Researcher: The target is a RinA family phage transcriptional activator from Anaerovibrio.

Target sequence: MRKPADKRIRTVEWVLYNEQVLRVAVEEERERETVDTGKDPTARTAVRHATPIKSLMVEGREILKPEKWLHMLELVHEHIPKGDMKNVLQARYKRREHYRVTCRKLCMSQSKYQNTIRRIREYAQMVAIQEGLIKIVE

Starting antibody Fv: VH: QVQLQQSGPELVRPGASVKISCKASGYTFTSYTMNWVKQRPGQGLEWIGWIFVFDGDTKYNEKFKGKATLTVDKSSSTAFMQLSSLTSEDSAVYFCATRDLNLEDYWGQGTTVTVSS VL: DIVMTQAAFSNPVTLGTSASISCRSSKSLVESPNYIYLYWYLQRPGQSPQLLIYRASNRASGVPDRFSGSGSGTDFALRISRVEAEDVGVYYCGQNLDGSWTFGTGTKLELK

Backbone model:
Amino acid sequence: MRKPADKRIRTVEWVLYNEQVLRVAVEEERERETVDTGKDPTARTAVRHATPIKSLMVEGREILKPEKWLHMLELVHEHIPKGDMKNVLQARYKRREHYRVTCRKLCMSQSKYQNTIRRIREYAQMVAIQEGLIKIVE
Amino acid sequence: QVQLQQSGPELVRPGASVKISCKASGYTFTSYTMNWVKQRPGQGLEWIGWIFVFDGDTKYNEKFKGKATLTVDKSSSTAFMQLSSLTSEDSAVYFCATRDLNLEDYWGQGTTVTVSS
Amino acid sequence: DIVMTQAAFSNPVTLGTSASISCRSSKSLVESPNYIYLYWYLQRPGQSPQLLIYRASNRASGVPDRFSGSGSGTDFALRISRVEAEDVGVYYCGQNLDGSWTFGTGTKLELK
Repeated sequence: MRKPADKRIRTVEWVLYNEQVLRVAVEEERERETVDTGKDPTARTAVRHATPIKSLMVEGREILKPEKWLHMLELVHEHIPKGDMKNVLQARYKRREHYRVTCRKLCMSQSKYQNTIRRIREYAQMVAIQEGLIKIVE
Repeated sequence: QVQLQQSGPELVRPGASVKISCKASGYTFTSYTMNWVKQRPGQGLEWIGWIFVFDGDTKYNEKFKGKATLTVDKSSSTAFMQLSSLTSEDSAVYFCATRDLNLEDYWGQGTTVTVSS
Repeated sequence: DIVMTQAAFSNPVTLGTSASISCRSSKSLVESPNYIYLYWYLQRPGQSPQLLIYRASNRASGVPDRFSGSGSGTDFALRISRVEAEDVGVYYCGQNLDGSWTFGTGTKLELK
């Protein structure tokens, strides 16, 4: 039985696909904290800036530092330059568009599409490492 | 604090090439594009192109294809622009510029290139 | 290609009064409600361009609140309240909706 791929790679890929699920989970955790305190949302907002969420369970997966993963997504989507790489990022991960549809729309070969996906994943992994979300293995 | 430090002024002859540098500090060099902008004396700003430091991908203003070549050295956090086949039209100040998380720009101090016969 | 149009000069202004600088693009710069790819720069004499406004209306770090940007679609304006001597220079609008940076030709702000 072959060992699973590096967990860090799987978490990056999962987060790229599941931005909305993760965002909702974070919002629900912050809403639960508001109800628990019975306080003005403005006051809760000020408190939340001082206390990051340590972890959440999302669809059976434990996500450590979930707000930092959302920040990693913001960095990836903001900093990948306009062009084929950005278009594929949005098609694959935001719209979940089938690759054949995307290739037709962008006049892109399947091999160029796959290479672009690999570049997106590598960039997202680099950003995740820089944000302290995963560690470099020597 | 973010700084882009460009190489010094260049005086060159027509037909030659010149390579100017832009050394980055105070941010993660590999995460962003580096842009290059031309400004002739008394004139406006003209975008030359960008290089995505992460993978070396480039985009050029069509006007500058064949004229400008953008490269990076990740180990020294330095971006380079080479201008080839220089003419008097290439006499200008050249800026490097990058954009951070909030789409804010940081600009180098400019490098003056003077092409004279 | 997207063309950015600016007048070459603003009306001369007196210190402490308001100025307004216009910019028009040949194509809408709006991708979505929070993504308007319009930027404003100031270039003071002998200096590099300085970003003032990003995404049409957001002040860059360290830019005084007397600078404000407005507009959407194809028509944009930069307003400077209480003009100071350090505000003299050339103002450029810029766009990068298509991944290329395109600048307007610049509007020179002069004091009376």

Modeller: All the structures and outcomes here are computed predictions, untested by experiment.

Researcher: With each chain numbered sequentially, the first round makes heavy Thr33Val, Leu101Phe and Asp105Glu. What happens?

Modeller: Together they are predicted to improve binding, and this becomes the parent sequence. In CDR-H3, Leu101 lies against target Leu75 and His79, with a backbone hydrogen bond to His79. Phe101 loses that bond but keeps both neighbours and reaches target Val127 and Gln130. Heavy Val33 meets target Pro81 as threonine does, heavy 105 has no steady contact either way, and heavy Phe54 gains contact with target Arg119. The new ring plausibly covers more of the helical surface, but no single mutation can take the credit.

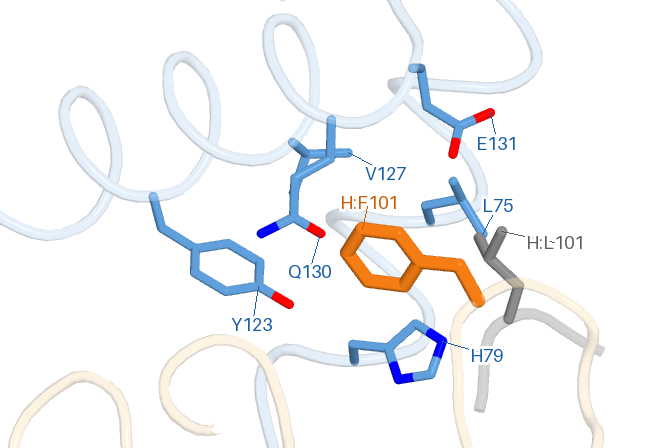
Heavy Leu101Phe near target Leu75, His79, Val127 and Gln130, with the old binder overlaid on the new pose, the old side chain gray, the new one orange and target residues blue. In every panel, a dashed line is a polar contact in that particular model; the text follows the consensus of the predictions, so the two can differ.

Researcher: What about heavy Asp55Asn, in CDR-H2?

Modeller: It is expected to help, and it is carried forward. The aspartate's salt bridge to target Arg119 gives way to a neutral amide that only grazes target Met85 and Arg119, while heavy Tyr32 gains a hydrogen bond to target Gln130. Perhaps the salt bridge does little to repay the cost of stripping water from its charges.

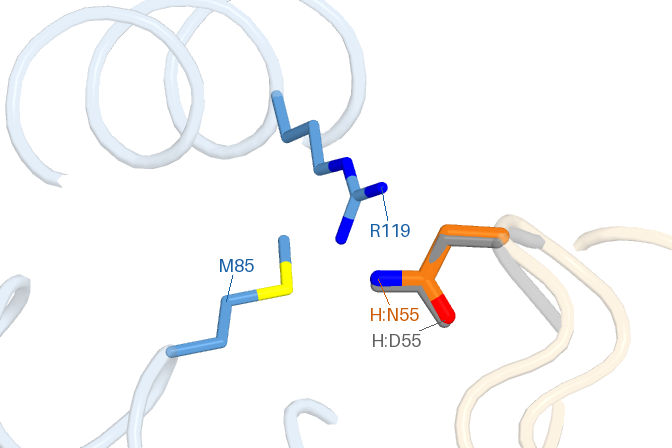
Heavy Asp55Asn beside target Met85 and Arg119.

Researcher: And heavy Phe52Leu, in the same loop?

Modeller: That is a far poorer predicted binder, so Phe52 stays. Its ring rests against target Ile80, Pro81, Met85 and Tyr123, a largely nonpolar patch spanning loop and helix. With leucine, the antibody cannot be placed reliably. Being hydrophobic is apparently insufficient here, and the patch may need a broad, flat ring.

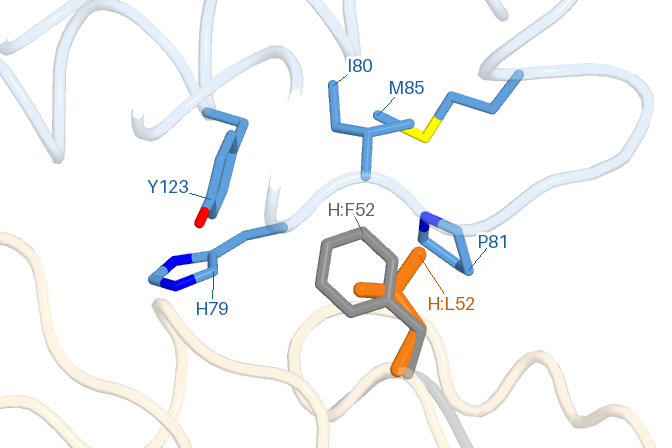
Heavy Phe52Leu among target Ile80, Pro81, Met85 and Tyr123.

Researcher: How do heavy Phe54Ile, Arg99Ile and Asp100Gly fare together?

Modeller: The predicted effect is strongly negative. In the parent sequence, Phe54 of CDR-H2 covers target Met85, Arg119, Glu122, Tyr123 and Met126. In CDR-H3, Arg99 skims target Glu78 and His79, and Asp100 makes a backbone hydrogen bond to that histidine. The variant has no dependable binding geometry. Lost aromatic surface or a loop loosened by glycine could each contribute.

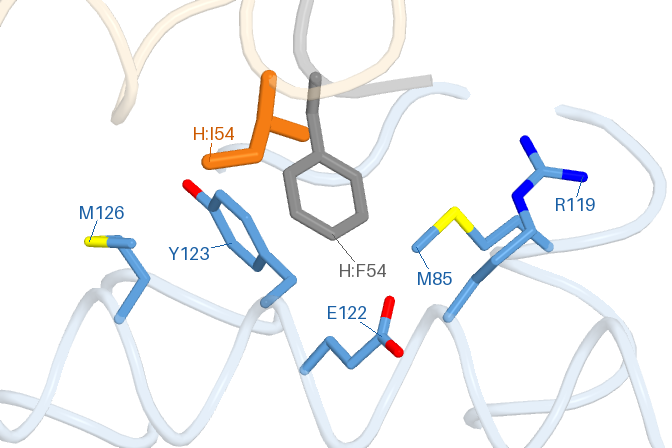
Heavy Phe54Ile with target Met85, Arg119, Glu122, Tyr123 and Met126.

Researcher: Suppose heavy Arg99Leu comes with light Asp98Tyr and Gly99Glu.

Modeller: The combination is expected to hurt badly. The original residues make only glancing contacts: heavy Arg99 with target Glu78 and His79, and the two CDR-L3 residues with target Lys82. The variant's placement is uncertain, and such faint contacts do not explain so large a loss.

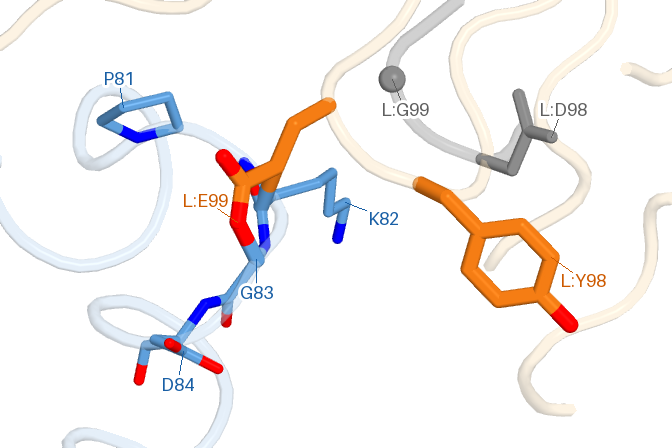
Light Asp98Tyr and Gly99Glu near target Pro81, Lys82, Gly83 and Asp84.

Researcher: What does heavy Trp50Met do on its own?

Modeller: It is predicted to impair binding severely. Trp50, in CDR-H2, sits against target Pro81, and with methionine no trustworthy arrangement of the complex emerges. Proline rings pair well with aromatic faces, so a thin, flexible chain is probably a poor substitute for the rigid indole.

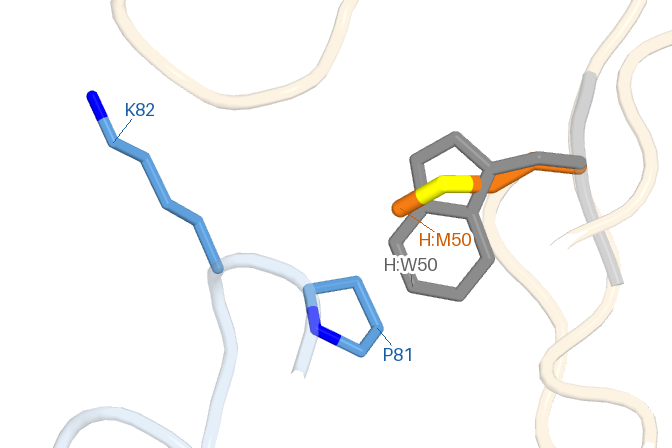
Heavy Trp50Met by target Pro81 and Lys82, with the variant overlaid on the earlier design's pose.

Researcher: Back at heavy position 55, what comes of Asn55Tyr?

Modeller: It is predicted to be harmful. Where asparagine hardly reaches target Met85 and Arg119, tyrosine presses against both and hydrogen bonds to target Glu122 and the Arg119 backbone. Heavy Ser31 also gains contact with target Met126, and heavy Arg99 a salt bridge to target Glu78. However, heavy Phe54 loses Met85 and Arg119. The two rings may compete for one surface, so added contacts need not mean a net gain.

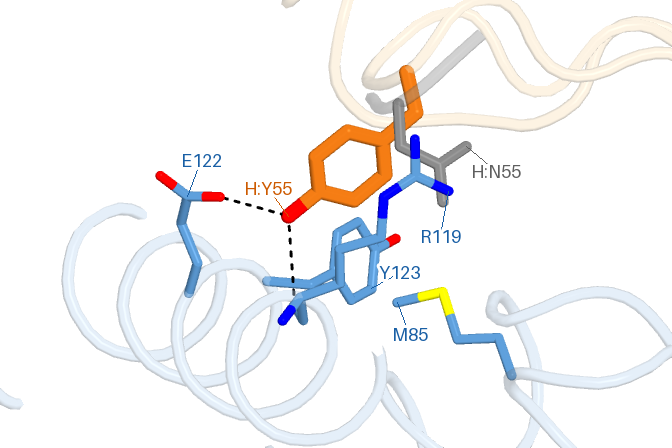
Heavy Asn55Tyr alongside target Met85, Arg119, Glu122 and Tyr123.

Researcher: This round combines heavy Ser31Tyr and Phe54Leu with light Tyr37Asp. What is the result?

Modeller: A much poorer predicted binder. In CDR-H1, Tyr31 keeps the backbone hydrogen bond to target Tyr123 and meets target Met126, but lacks serine's bond to target Gln130. Heavy Leu54 retains only Tyr123 from the phenylalanine's wide patch. Light Asp37, in CDR-L1, replaces packing against target Lys82 with a salt bridge.

Elsewhere, heavy Leu103 settles against target His79, heavy Tyr32 loses its bond to Gln130, and heavy Phe52 loses target Ile80. Thinner packing by CDR-H2 is a plausible cause, though the mutations cannot be separated.

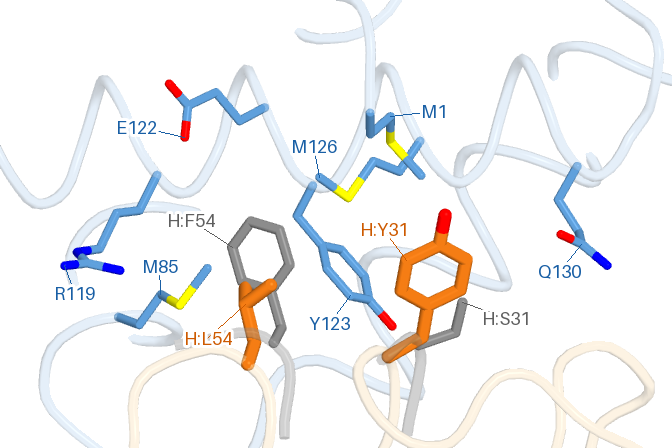
Heavy Phe54Leu and Ser31Tyr with target Met85, Arg119, Tyr123, Met126 and Gln130.

Researcher: And heavy Phe54Asn and Asp57Asn, together with light Asp98Tyr?

Modeller: They are predicted to be very harmful, and the complex is too uncertain to read new contacts from. Heavy Asp57 has no stable partner in the parent sequence, and light Asp98 only brushes target Lys82. Suspicion therefore falls on putting a small polar amide where heavy Phe54 covers target Met85, Tyr123 and Met126. Still, light Asp98Tyr also appears in an earlier large loss, so it cannot be cleared.

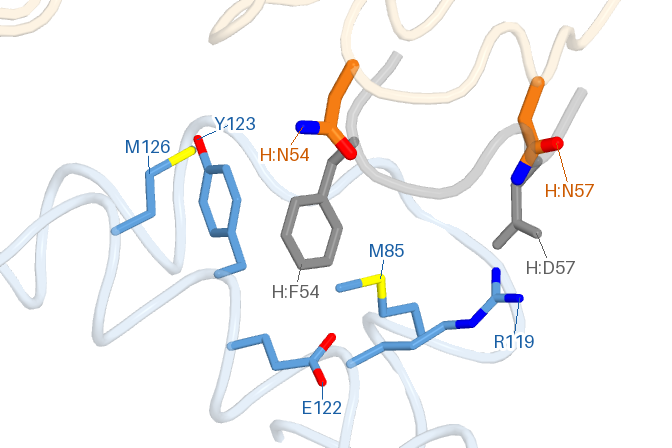
Heavy Phe54Asn and Asp57Asn with target Met85, Arg119, Glu122, Tyr123 and Met126.

Researcher: How does heavy Phe101Trp compare with the parent sequence?

Modeller: It is expected to hurt greatly. Tryptophan still lies against target Leu75 and His79 but gives up target Val127 and Gln130. The larger ring engages less of the target, which suggests that it cannot seat itself where phenylalanine fits.

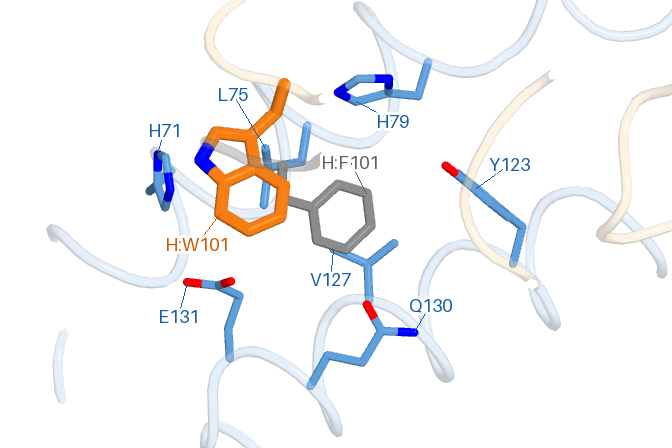
Heavy Phe101Trp amid target Leu75, His79, Val127 and Gln130.

Researcher: What about heavy Tyr32Phe, Arg99Thr and Leu103Val?

Modeller: The set is predicted to be harmless but brings no clear gain, so the parent sequence stands. Phe32 stays against target His79 without the hydroxyl that bonds to target Gln130. Arg99 and Leu103 both lightly touch target Glu78 and His79; Thr99 keeps only a faint contact with His79, and Val103 has no lasting one. Unless the effects cancel, neither that hydroxyl nor the arginine seems essential.

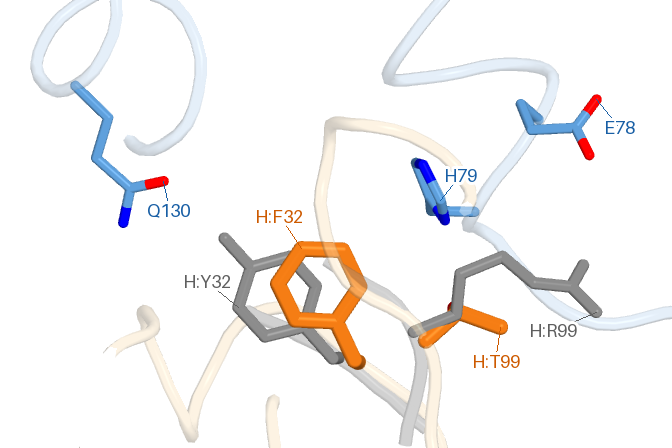
Heavy Tyr32Phe and Arg99Thr near target Glu78, His79 and Gln130.

Researcher: What follows from heavy Phe101Tyr?

Modeller: The predicted effect is large and negative. Tyrosine merely skirts target Leu75 and His79 and no longer reaches target Val127 or Gln130, while heavy Tyr32 loses its hydrogen bond to Gln130. The added hydroxyl may lack room or a polar partner. Taken with tryptophan, this points to a snug site that suits an unsubstituted phenyl ring.

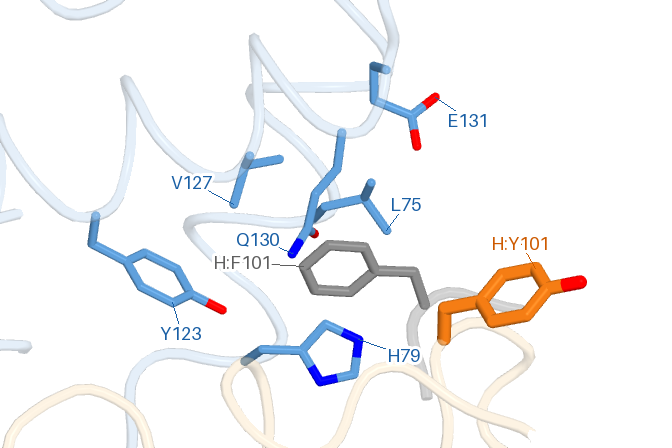
Heavy Phe101Tyr with target Leu75, His79, Val127 and Gln130.

Researcher: How about combining heavy Phe54Ile, Asn55Tyr and Arg99Ser?

Modeller: That is predicted to impair binding. Ile54 holds only target Tyr123 and Met126, while Tyr55 takes over target Met85 and Arg119 and bonds to the latter's backbone. Ser99 just grazes target His79, and the bond from heavy Tyr32 to target Gln130 disappears. The loss is milder than in the other rounds that replace Phe54, possibly because tyrosine covers some of the vacated surface, although the accompanying mutations differ too.

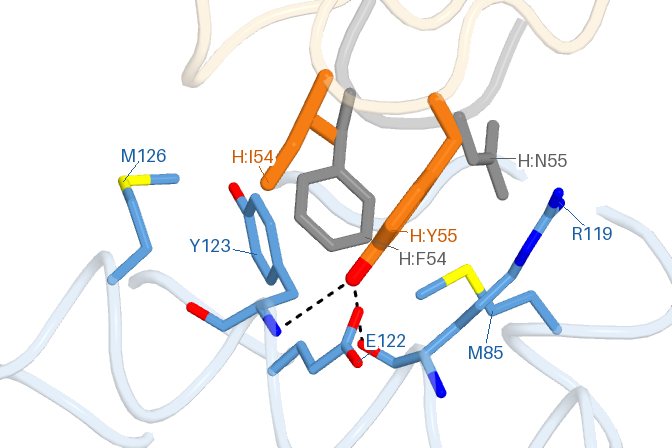
Heavy Phe54Ile and Asn55Tyr beside target Met85, Arg119, Glu122, Tyr123 and Met126.

Researcher: And heavy Asp100Ser alone?

Modeller: It gives a poorer predicted binder. The backbone hydrogen bond to target His79 fades to a slight touch, although heavy Arg99 gains a salt bridge to target Glu78. Serine has the same backbone atoms, so the aspartate side chain may act indirectly, by shaping CDR-H3.

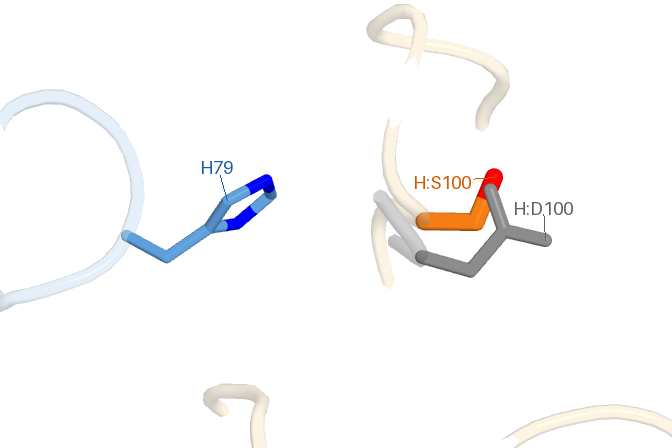
Heavy Asp100Ser next to target His79.

Researcher: What does heavy Leu103Phe do?

Modeller: It is predicted to be helpful and joins the parent sequence. Leucine at this CDR-H3 position scarcely reaches target Glu78 and His79, whereas phenylalanine rests against Glu78. Glutamate has a nonpolar stretch below its charge, which the ring may cover. That would fit the shorter valine making no steady contact here.

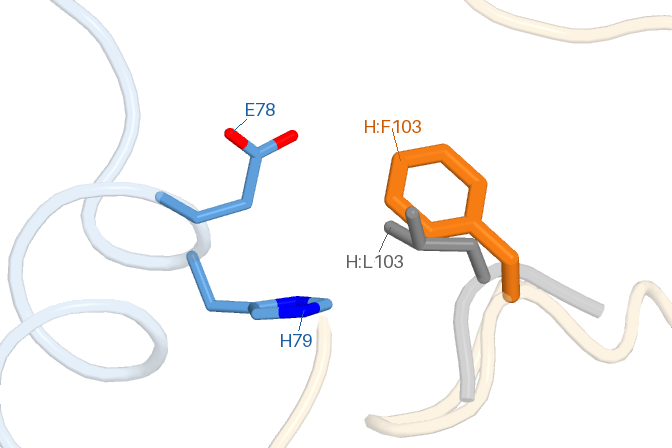
Heavy Leu103Phe beside target Glu78 and His79.

Researcher: On that parent sequence, what is the effect of heavy Asp100Gln?

Modeller: It is expected to hurt, so aspartate stays. Both residues now make only marginal contact with target His79, so the contacts do not explain the difference. As with serine, an effect on loop shape is possible.

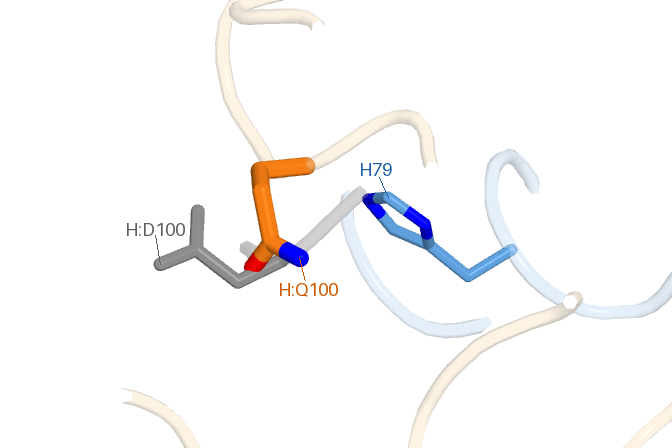
Heavy Asp100Gln near target His79.

Researcher: Which design comes out best overall?

Modeller: The one carrying heavy Thr33Val, Asp55Asn, Leu101Phe, Leu103Phe and Asp105Glu, with the light chain unchanged. It is a far better predicted binder than the start, and its interface is modelled with confidence.

Its sequence: VH: QVQLQQSGPELVRPGASVKISCKASGYTFTSYVMNWVKQRPGQGLEWIGWIFVFNGDTKYNEKFKGKATLTVDKSSSTAFMQLSSLTSEDSAVYFCATRDFNFEEYWGQGTTVTVSS VL: DIVMTQAAFSNPVTLGTSASISCRSSKSLVESPNYIYLYWYLQRPGQSPQLLIYRASNRASGVPDRFSGSGSGTDFALRISRVEAEDVGVYYCGQNLDGSWTFGTGTKLELK

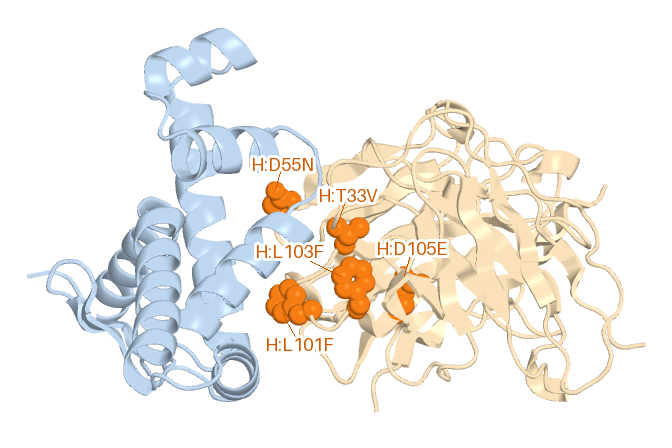
The whole final complex, with the target pale blue, the binder pale orange and side chains that differ from the start as orange spheres.

Researcher: So what does this target want from a binder?

Modeller: The predictions favor aromatic rings of the right shape. Heavy Trp50 and Phe52 gather around target Pro81, heavy Phe101 spans target Leu75, His79, Val127 and Gln130, and heavy Phe103 leans on target Glu78. Single mutations support each of these. Heavy Phe54 covers the patch around target Tyr123 and also looks important, though it is only ever replaced alongside other mutations.

Polar contacts surround these rings. Heavy Ser31 and Tyr32 hydrogen bond to target Gln130. Target Glu78 takes a hydrogen bond from light Tyr35 and a salt bridge from light Arg55, while target Lys82 meets light Tyr37 and makes a backbone hydrogen bond with light Leu97. Their individual worth is untested, as is the possible repulsion between heavy framework Lys74 and target Arg119.

In the heavy chain, the predictions also favor a small neutral amide at 55 and aspartate at 100. They argue against swapping the rings at 50, 52 and probably 54 for nonaromatic side chains, enlarging or adding a hydroxyl to Phe101, and adding a bulky neighbour that takes contacts away from Phe54.